Tuning a nanobody against a Denitrobacterium detoxificans protein

The starting design is a 126-residue nanobody set against the putative Se/S carrier protein-like domain-containing protein of Denitrobacterium detoxificans. All structures and binding changes here come from computer prediction, not laboratory measurement.

Target, possibly one domain of the protein: MRLFSGKTETALVVAFDSTASAFAFSDAAGPAGIEGRLVPTPRSLSAGCGMAWRGAPASRESVESLLAAEGIDDARIALLQLK

Starting design: DVQLVESGGGLVQAGGSLRVSCAASGRTSSIYVMGWFRQAPGKEREFVAAIIWSRGTTYYADSVKGRFTISRDSAKNTVYLQMNSLKPEDTAVYYCAAFVLINPNPEEGRKFKDYWGQGTQVTVSS

Predicted structure:
Amino acid sequence: MRLFSGKTETALVVAFDSTASAFAFSDAAGPAGIEGRLVPTPRSLSAGCGMAWRGAPASRESVESLLAAEGIDDARIALLQLK
Amino acid sequence: DVQLVESGGGLVQAGGSLRVSCAASGRTSSIYVMGWFRQAPGKEREFVAAIIWSRGTTYYADSVKGRFTISRDSAKNTVYLQMNSLKPEDTAVYYCAAFVLINPNPEEGRKFKDYWGQGTQVTVSS
């Protein structure tokens, strides 16, 4: 038996242990040309501060590089199916 | 140490407006972000709006974009949240937060400490 839920898309999600890290990343991403926005942390990533950043899957390498350059070490990156 | 004092909460009818404010005092020179979060009964605390202190860049939750405006008065270390077109689902305790940069060794990564106010009740009646 198979149930179809509503439409979703694959998104790159960065979750943070601290709220300030989420803001620091988002503030750096704009000038770096990495498109995305702050969102509530998806339930599947349940730990952390309740805030995450959402962007396109193609940005993964850029996101990893920016996290390293900014010294943000409390982040977790996942690909998730989100609405 | 940073102390946050919120004010301006209250009861308002749907469609109405309310402005809340939060004044920071103490060791405020390293404030990186100030913002607003809210918590309704039976729900988790959620982000509402924030402002990057030095740059003035603002961020909003999708649920409040176009209705709420965050602003600051740098001289008073005060942040404001203007809430327009209020809906019953905006009913919550609104918390002011400040995120302070603690960076004794930049090579060890950026570190922050967060401070929270006591909250102010906003109630929107239908």

Numbering runs sequentially along each chain, not by an antibody scheme. The binder's Val33, Phe37, Phe47, Ala50 and Phe99 surround target Phe23, which sits on a helix. In the binder's CDR2 loop, Ile52, Arg55 and Tyr59 meet target Asp27. In CDR3, Phe112 lies on target Ala20 and Ala24, while Arg110 pairs with target Glu70.

Problem: What does the CDR2 swap Y59F do?

Solution: It is predicted to strengthen binding and is kept. Without the hydroxyl, residue 59 trades a hydrogen bond to the backbone of target Asp27 for packing against that residue, and still touches target Ser26 and Leu38. Binder Thr57 gains a hydrogen bond to Asp27, while binder Arg55 stops packing there. A plain ring may suit this partly nonpolar patch.

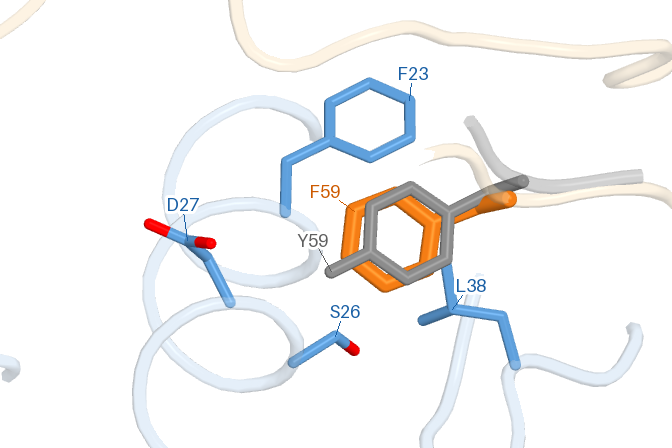
Y59F, with the old side chain gray, the new one orange, and target Phe23, Ser26, Asp27 and Leu38 blue. The close-ups each come from a single predicted structure, whose polar contacts are dashed; only those that persist from model to model count as bonds in the text.

Problem: How does F59Y fare together with P106R in CDR3?

Solution: This candidate outperforms the best design so far in silico, and both swaps carry forward. Where proline only touched target Glu70, Arg106 adds a salt bridge to it and reaches target Gly71. Tyr59 hydrogen-bonds to the target backbone at Ser26 and Asp27. Binder Tyr32 replaces Thr57 in bonding to Asp27, binder Arg110 bonds to the Glu70 backbone, and binder Lys111 pairs with target Asp73. Only P106R now differs from the start, so it accounts for the gain over that design, probably by complementing an acidic patch.

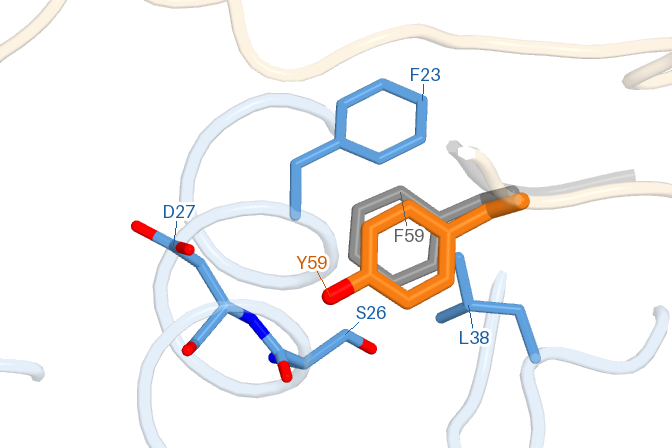
F59Y beside target Phe23, Ser26, Asp27 and Leu38.

Problem: What follows from R110Y and F112W in CDR3?

Solution: The candidate is predicted to bind far more weakly and is dropped. Tyr110 touches target Ala24 and Ile72 and hydrogen-bonds to target Glu70, but lacks arginine's salt bridge and backbone bonds. Trp112 stays on the target alanines and adds a hydrogen bond to target Ser21, while binder Lys111 loses its salt bridge. Lost charge pairing may outweigh the new contacts, though neither swap is tested alone.

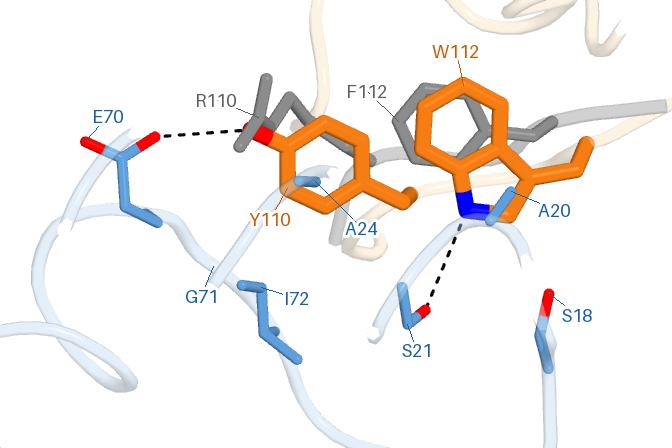
R110Y and F112W with target Ala20, Ser21, Ala24, Glu70 and Ile72.

Problem: What about R106K with E107A, also in CDR3?

Solution: Predicted binding is about the same, and neither swap is adopted. Lys106 retains the salt bridge to target Glu70 but no longer touches target Gly71. Binder residue 107 has no consistent target contact in either form. Here, either positive side chain seems to serve at 106.

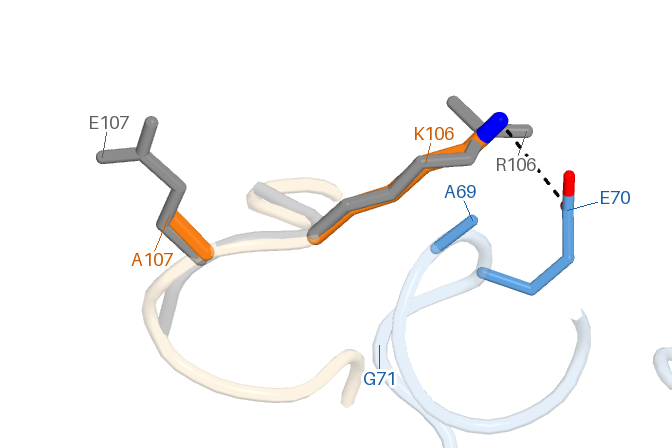
R106K and E107A with target Ala69, Glu70 and Gly71.

Problem: How does the design respond to F112V?

Solution: The calculation strongly disfavors it, so Phe112 stays. The ring covered target Ala20 and Ala24, whereas the valine variant cannot be placed reliably on the target. Alanines leave a low, nonpolar surface that a short, branched side chain may struggle to reach.

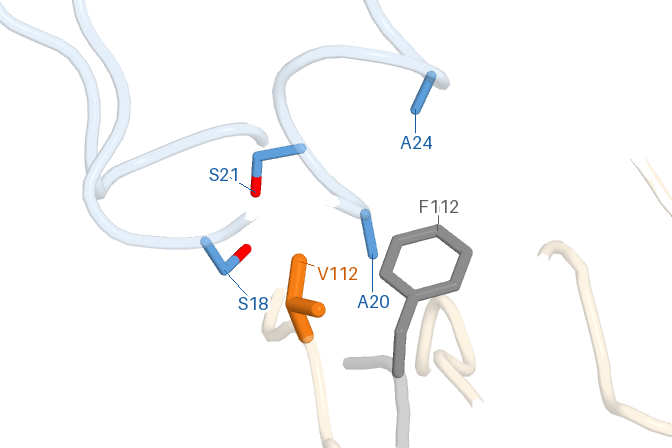
F112V with target Ser18, Ala20, Ser21 and Ala24.

Problem: What is the effect of I52Y in CDR2?

Solution: It is predicted to weaken binding and is set aside. Isoleucine rested on target Asp27; tyrosine also touches target Phe23 and hydrogen-bonds to its backbone. However, binder Phe37 loses contact with Phe23, and binder Tyr59 loses its bonds to the target backbone. The larger residue may gain contacts at its neighbors' expense.

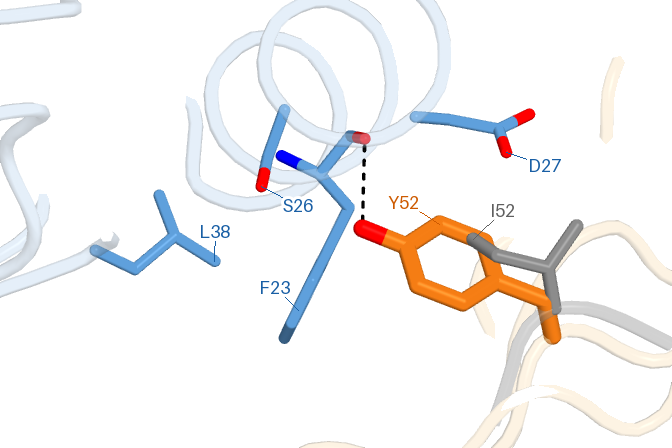
I52Y near target Phe23, Ser26, Asp27 and Leu38.

Problem: What happens with F112Y?

Solution: This candidate is far inferior by the score and is discarded. Tyr112 keeps contact with target Ala20 but not Ala24, and binder Arg110 loses its bond to the backbone of target Glu70. Only a hydroxyl is added, which suggests that this site is sensitive to polarity or exact fit.

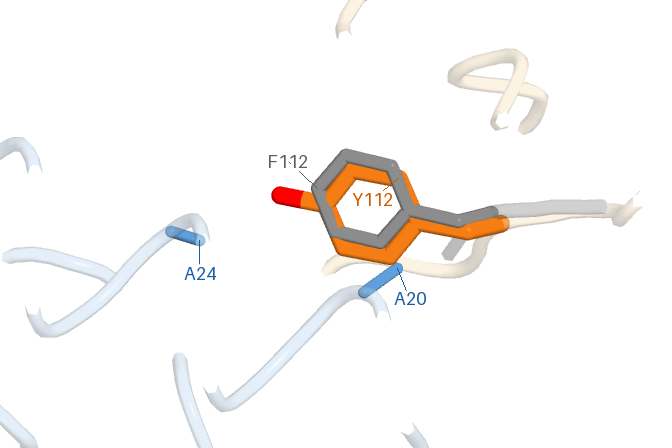
F112Y beside target Ala20 and Ala24.

Problem: How do R55H and Y59F perform together in CDR2?

Solution: The candidate is predicted to bind more tightly and becomes the best design so far. His55 replaces a salt bridge to target Asp27 with a hydrogen bond. Phe59 gives up tyrosine's bonds to the target backbone and lies against target Ser26, Asp27 and Leu38. Binder Tyr32 loses its bond to Asp27, and binder Phe112 leaves target Ala24, so that contact appears dispensable. Y59F was favored alone earlier; the contribution of His55 is unknown.

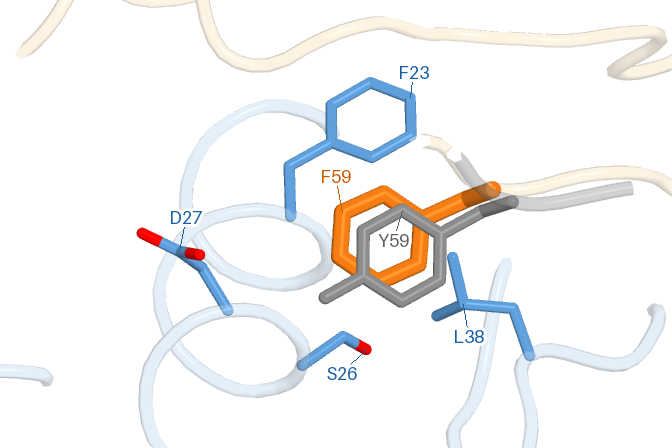
Y59F among target Phe23, Ser26, Asp27 and Leu38.

Problem: What does V33F in CDR1 do?

Solution: It underperforms badly in silico, and valine remains. Val33 touched target Phe23; the new ring reaches target Ala20 too, but binder Phe99 loses its contact with Phe23. The cluster around that target ring probably has little spare room.

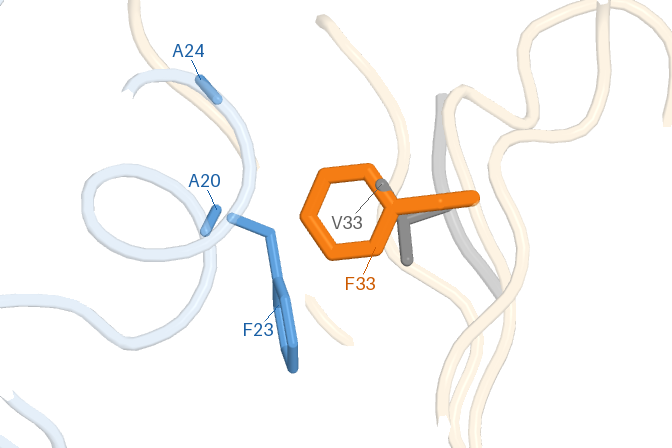
V33F with target Ala20, Phe23 and Ala24.

Problem: How does G109D in CDR3 turn out?

Solution: Much weaker binding is predicted, so glycine is retained. Gly109 only grazed target Gly71 and Asp73. Aspartate presses against them, placing its negative charge near that of Asp73. Binder Arg106 loses its packing, and binder Arg110 its bond to the backbone of target Glu70. Repulsion and crowding are both plausible causes.

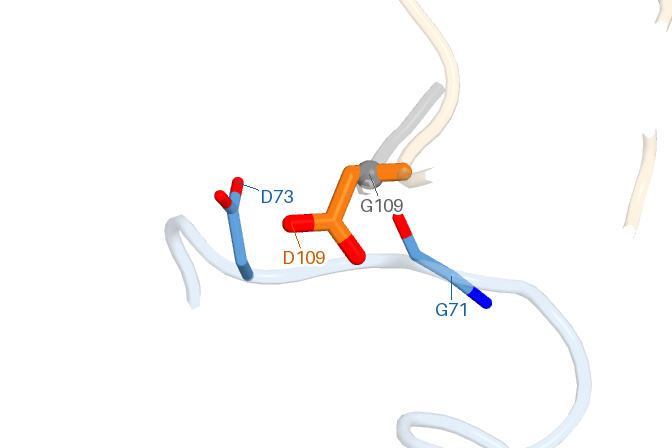
G109D next to target Gly71 and Asp73.

Problem: What comes of pairing Y32W in CDR1 with R106K?

Solution: The pair is disfavored by the calculation and is not kept. Trp32 extends tyrosine's contact with target Ala24 to target Phe23, and binder Asp62 now rests against target Arg37. Lys106 again keeps the bridge to target Glu70 but leaves target Gly71. The earlier neutral candidate containing R106K casts suspicion on tryptophan's bulk, without isolating it.

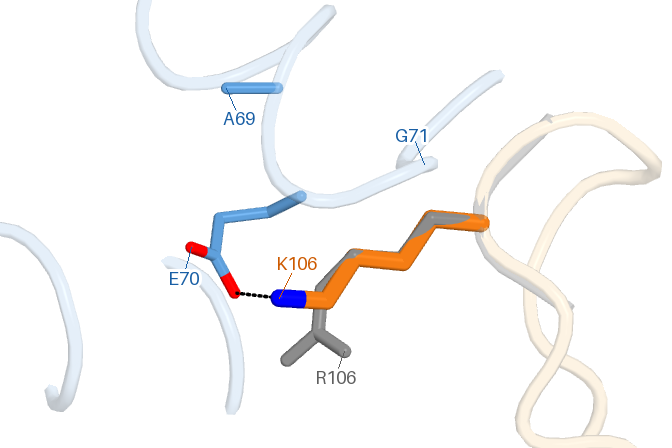
R106K beside target Ala69, Glu70 and Gly71.

Problem: Where does F59L lead?

Solution: The candidate is predicted to bind more weakly, so Phe59 stays. Leucine keeps target Ser26 and picks up target Phe23, but loses target Asp27 and Leu38. A flat ring seems to span this surface better than a branched side chain, although both are nonpolar.

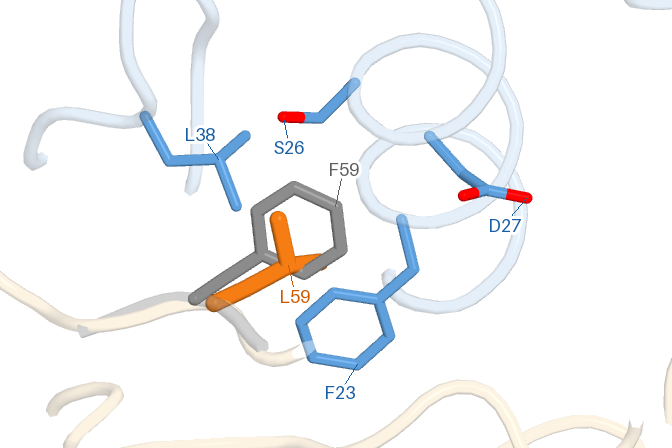
F59L with target Phe23, Ser26, Asp27 and Leu38.

Problem: What if F59Q is combined with F112L?

Solution: The result is greatly inferior by the score and is dropped. Phe59 lay on target Ser26, Asp27 and Leu38, and Phe112 on target Ala20. With both rings gone, the prediction finds no dependable arrangement. Lost packing is a likely cause, but the swaps cannot be judged separately.

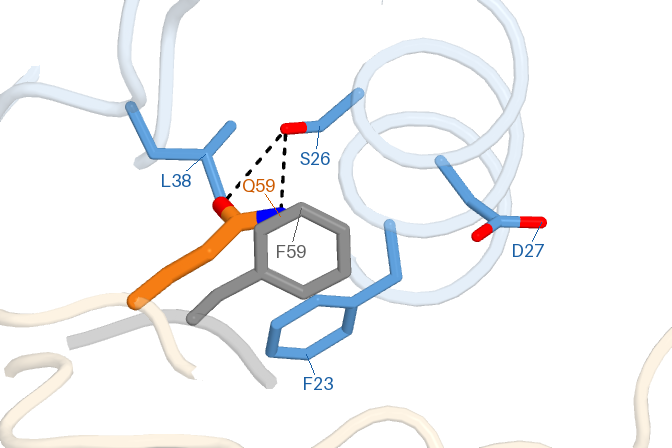
F59Q with target Phe23, Ser26, Asp27 and Leu38.

Problem: How does F59Y do alongside G109Y?

Solution: Together they are predicted to weaken binding sharply, and neither is kept. Tyr59 preserves the ring's contacts and adds a bond to the backbone of target Asp27. Tyr109 leans on target Gly71 and Asp73, which glycine scarcely met, while binder Arg106 loses its salt bridge to target Glu70 and its contact with Gly71. The resemblance to G109D suggests that even an uncharged side chain at 109 disturbs the loop, though G109Y is not tested alone.

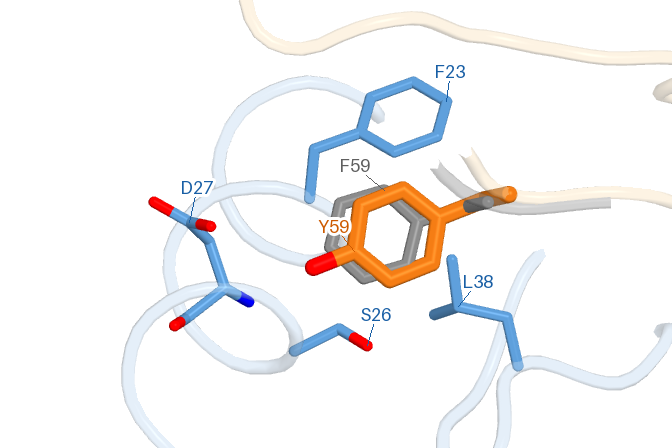
F59Y near target Phe23, Ser26, Asp27 and Leu38.

Problem: What results from I52R in CDR2 with K111Y in CDR3?

Solution: This candidate underperforms by a wide margin in silico and is discarded. Arg52 turns isoleucine's contact with target Asp27 into a salt bridge and touches target Phe23. Tyr111 forfeits lysine's bridge to target Asp73 and finds no stable partner. The binder shifts: its Tyr32 reaches target Ala20 and its Phe59 target Val39 and Pro40, but its Phe37 leaves target Thr19, Phe23 and Met51. Whichever swap drives the shift, the new contacts apparently cannot repay the losses.

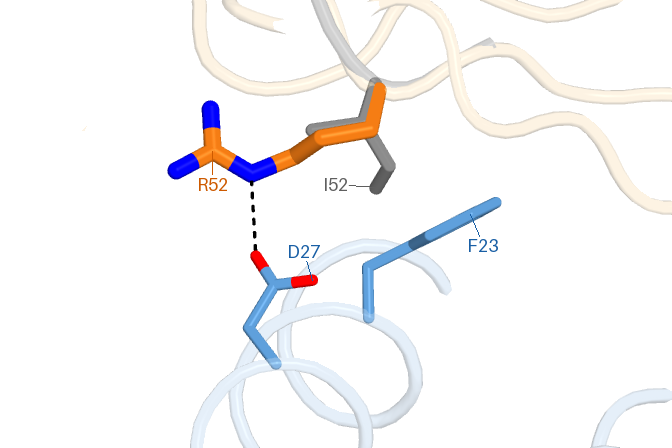
I52R with target Phe23 and Asp27, the old binder overlaid on the new pose.

Problem: What do A50L in CDR2 and F112Q do together?

Solution: They are heavily disfavored by the calculation and are not adopted. Ala50 sat against target Phe23 and Phe112 against target Ala20, but the variant has no trustworthy placement from which to read contacts. Leucine may crowd its site, and glutamine may be too polar for its own; their shares are unknown.

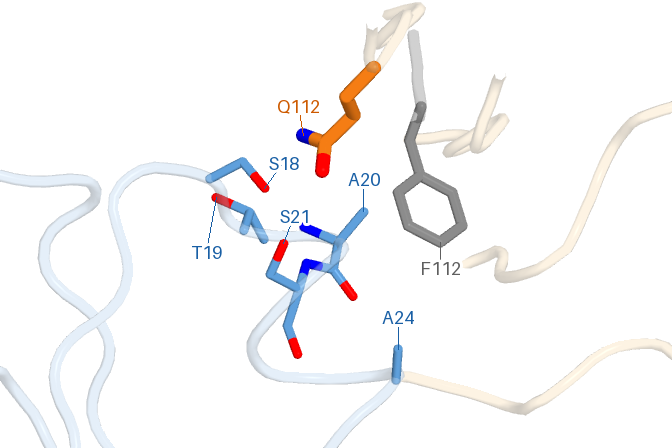
F112Q with target Thr19, Ala20, Ser21 and Ala24, the variant overlaid on the earlier design's pose.

The best design overall carries R55H, Y59F and P106R. Its interface is modelled with confidence, and it is predicted to bind far more tightly than the start.

Final design: DVQLVESGGGLVQAGGSLRVSCAASGRTSSIYVMGWFRQAPGKEREFVAAIIWSHGTTFYADSVKGRFTISRDSAKNTVYLQMNSLKPEDTAVYYCAAFVLINPNREEGRKFKDYWGQGTQVTVSS

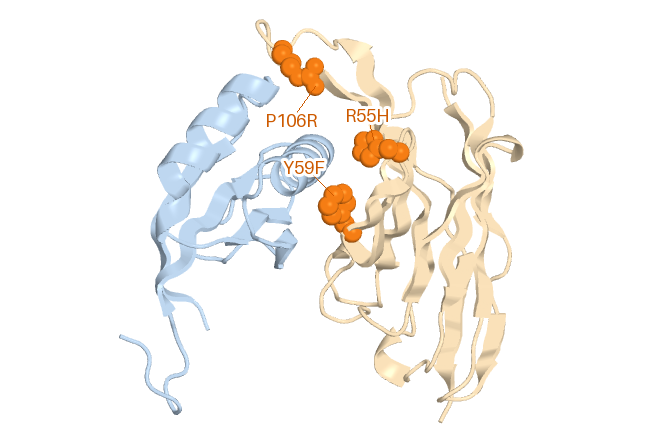
The final complex, with the target pale blue, the binder pale orange and side chains that differ from the start as orange spheres.

For this target, the predictions favor a snug nonpolar cluster around its Phe23, built from binder Phe37, Phe47 and Phe99 with small Val33 and Ala50. On either side, they favor phenylalanine at binder position 112, over target Ala20, and at 59, across target Ser26, Asp27 and Leu38. Tyrosine is workable at 59 but very costly at 112. Binder Ile52 and His55 complete the contacts with Asp27.

The target's acidic Glu70 and Asp73 are best met by positive side chains at binder positions 106, 110 and 111, with glycine left at 109, while binder Asp62 pairs with target Arg37. The predictions argue against adding bulk around target Phe23, replacing binder Phe112, or removing positive charge from CDR3. A swap that gains contacts of its own can still be disfavored when its neighbors lose theirs.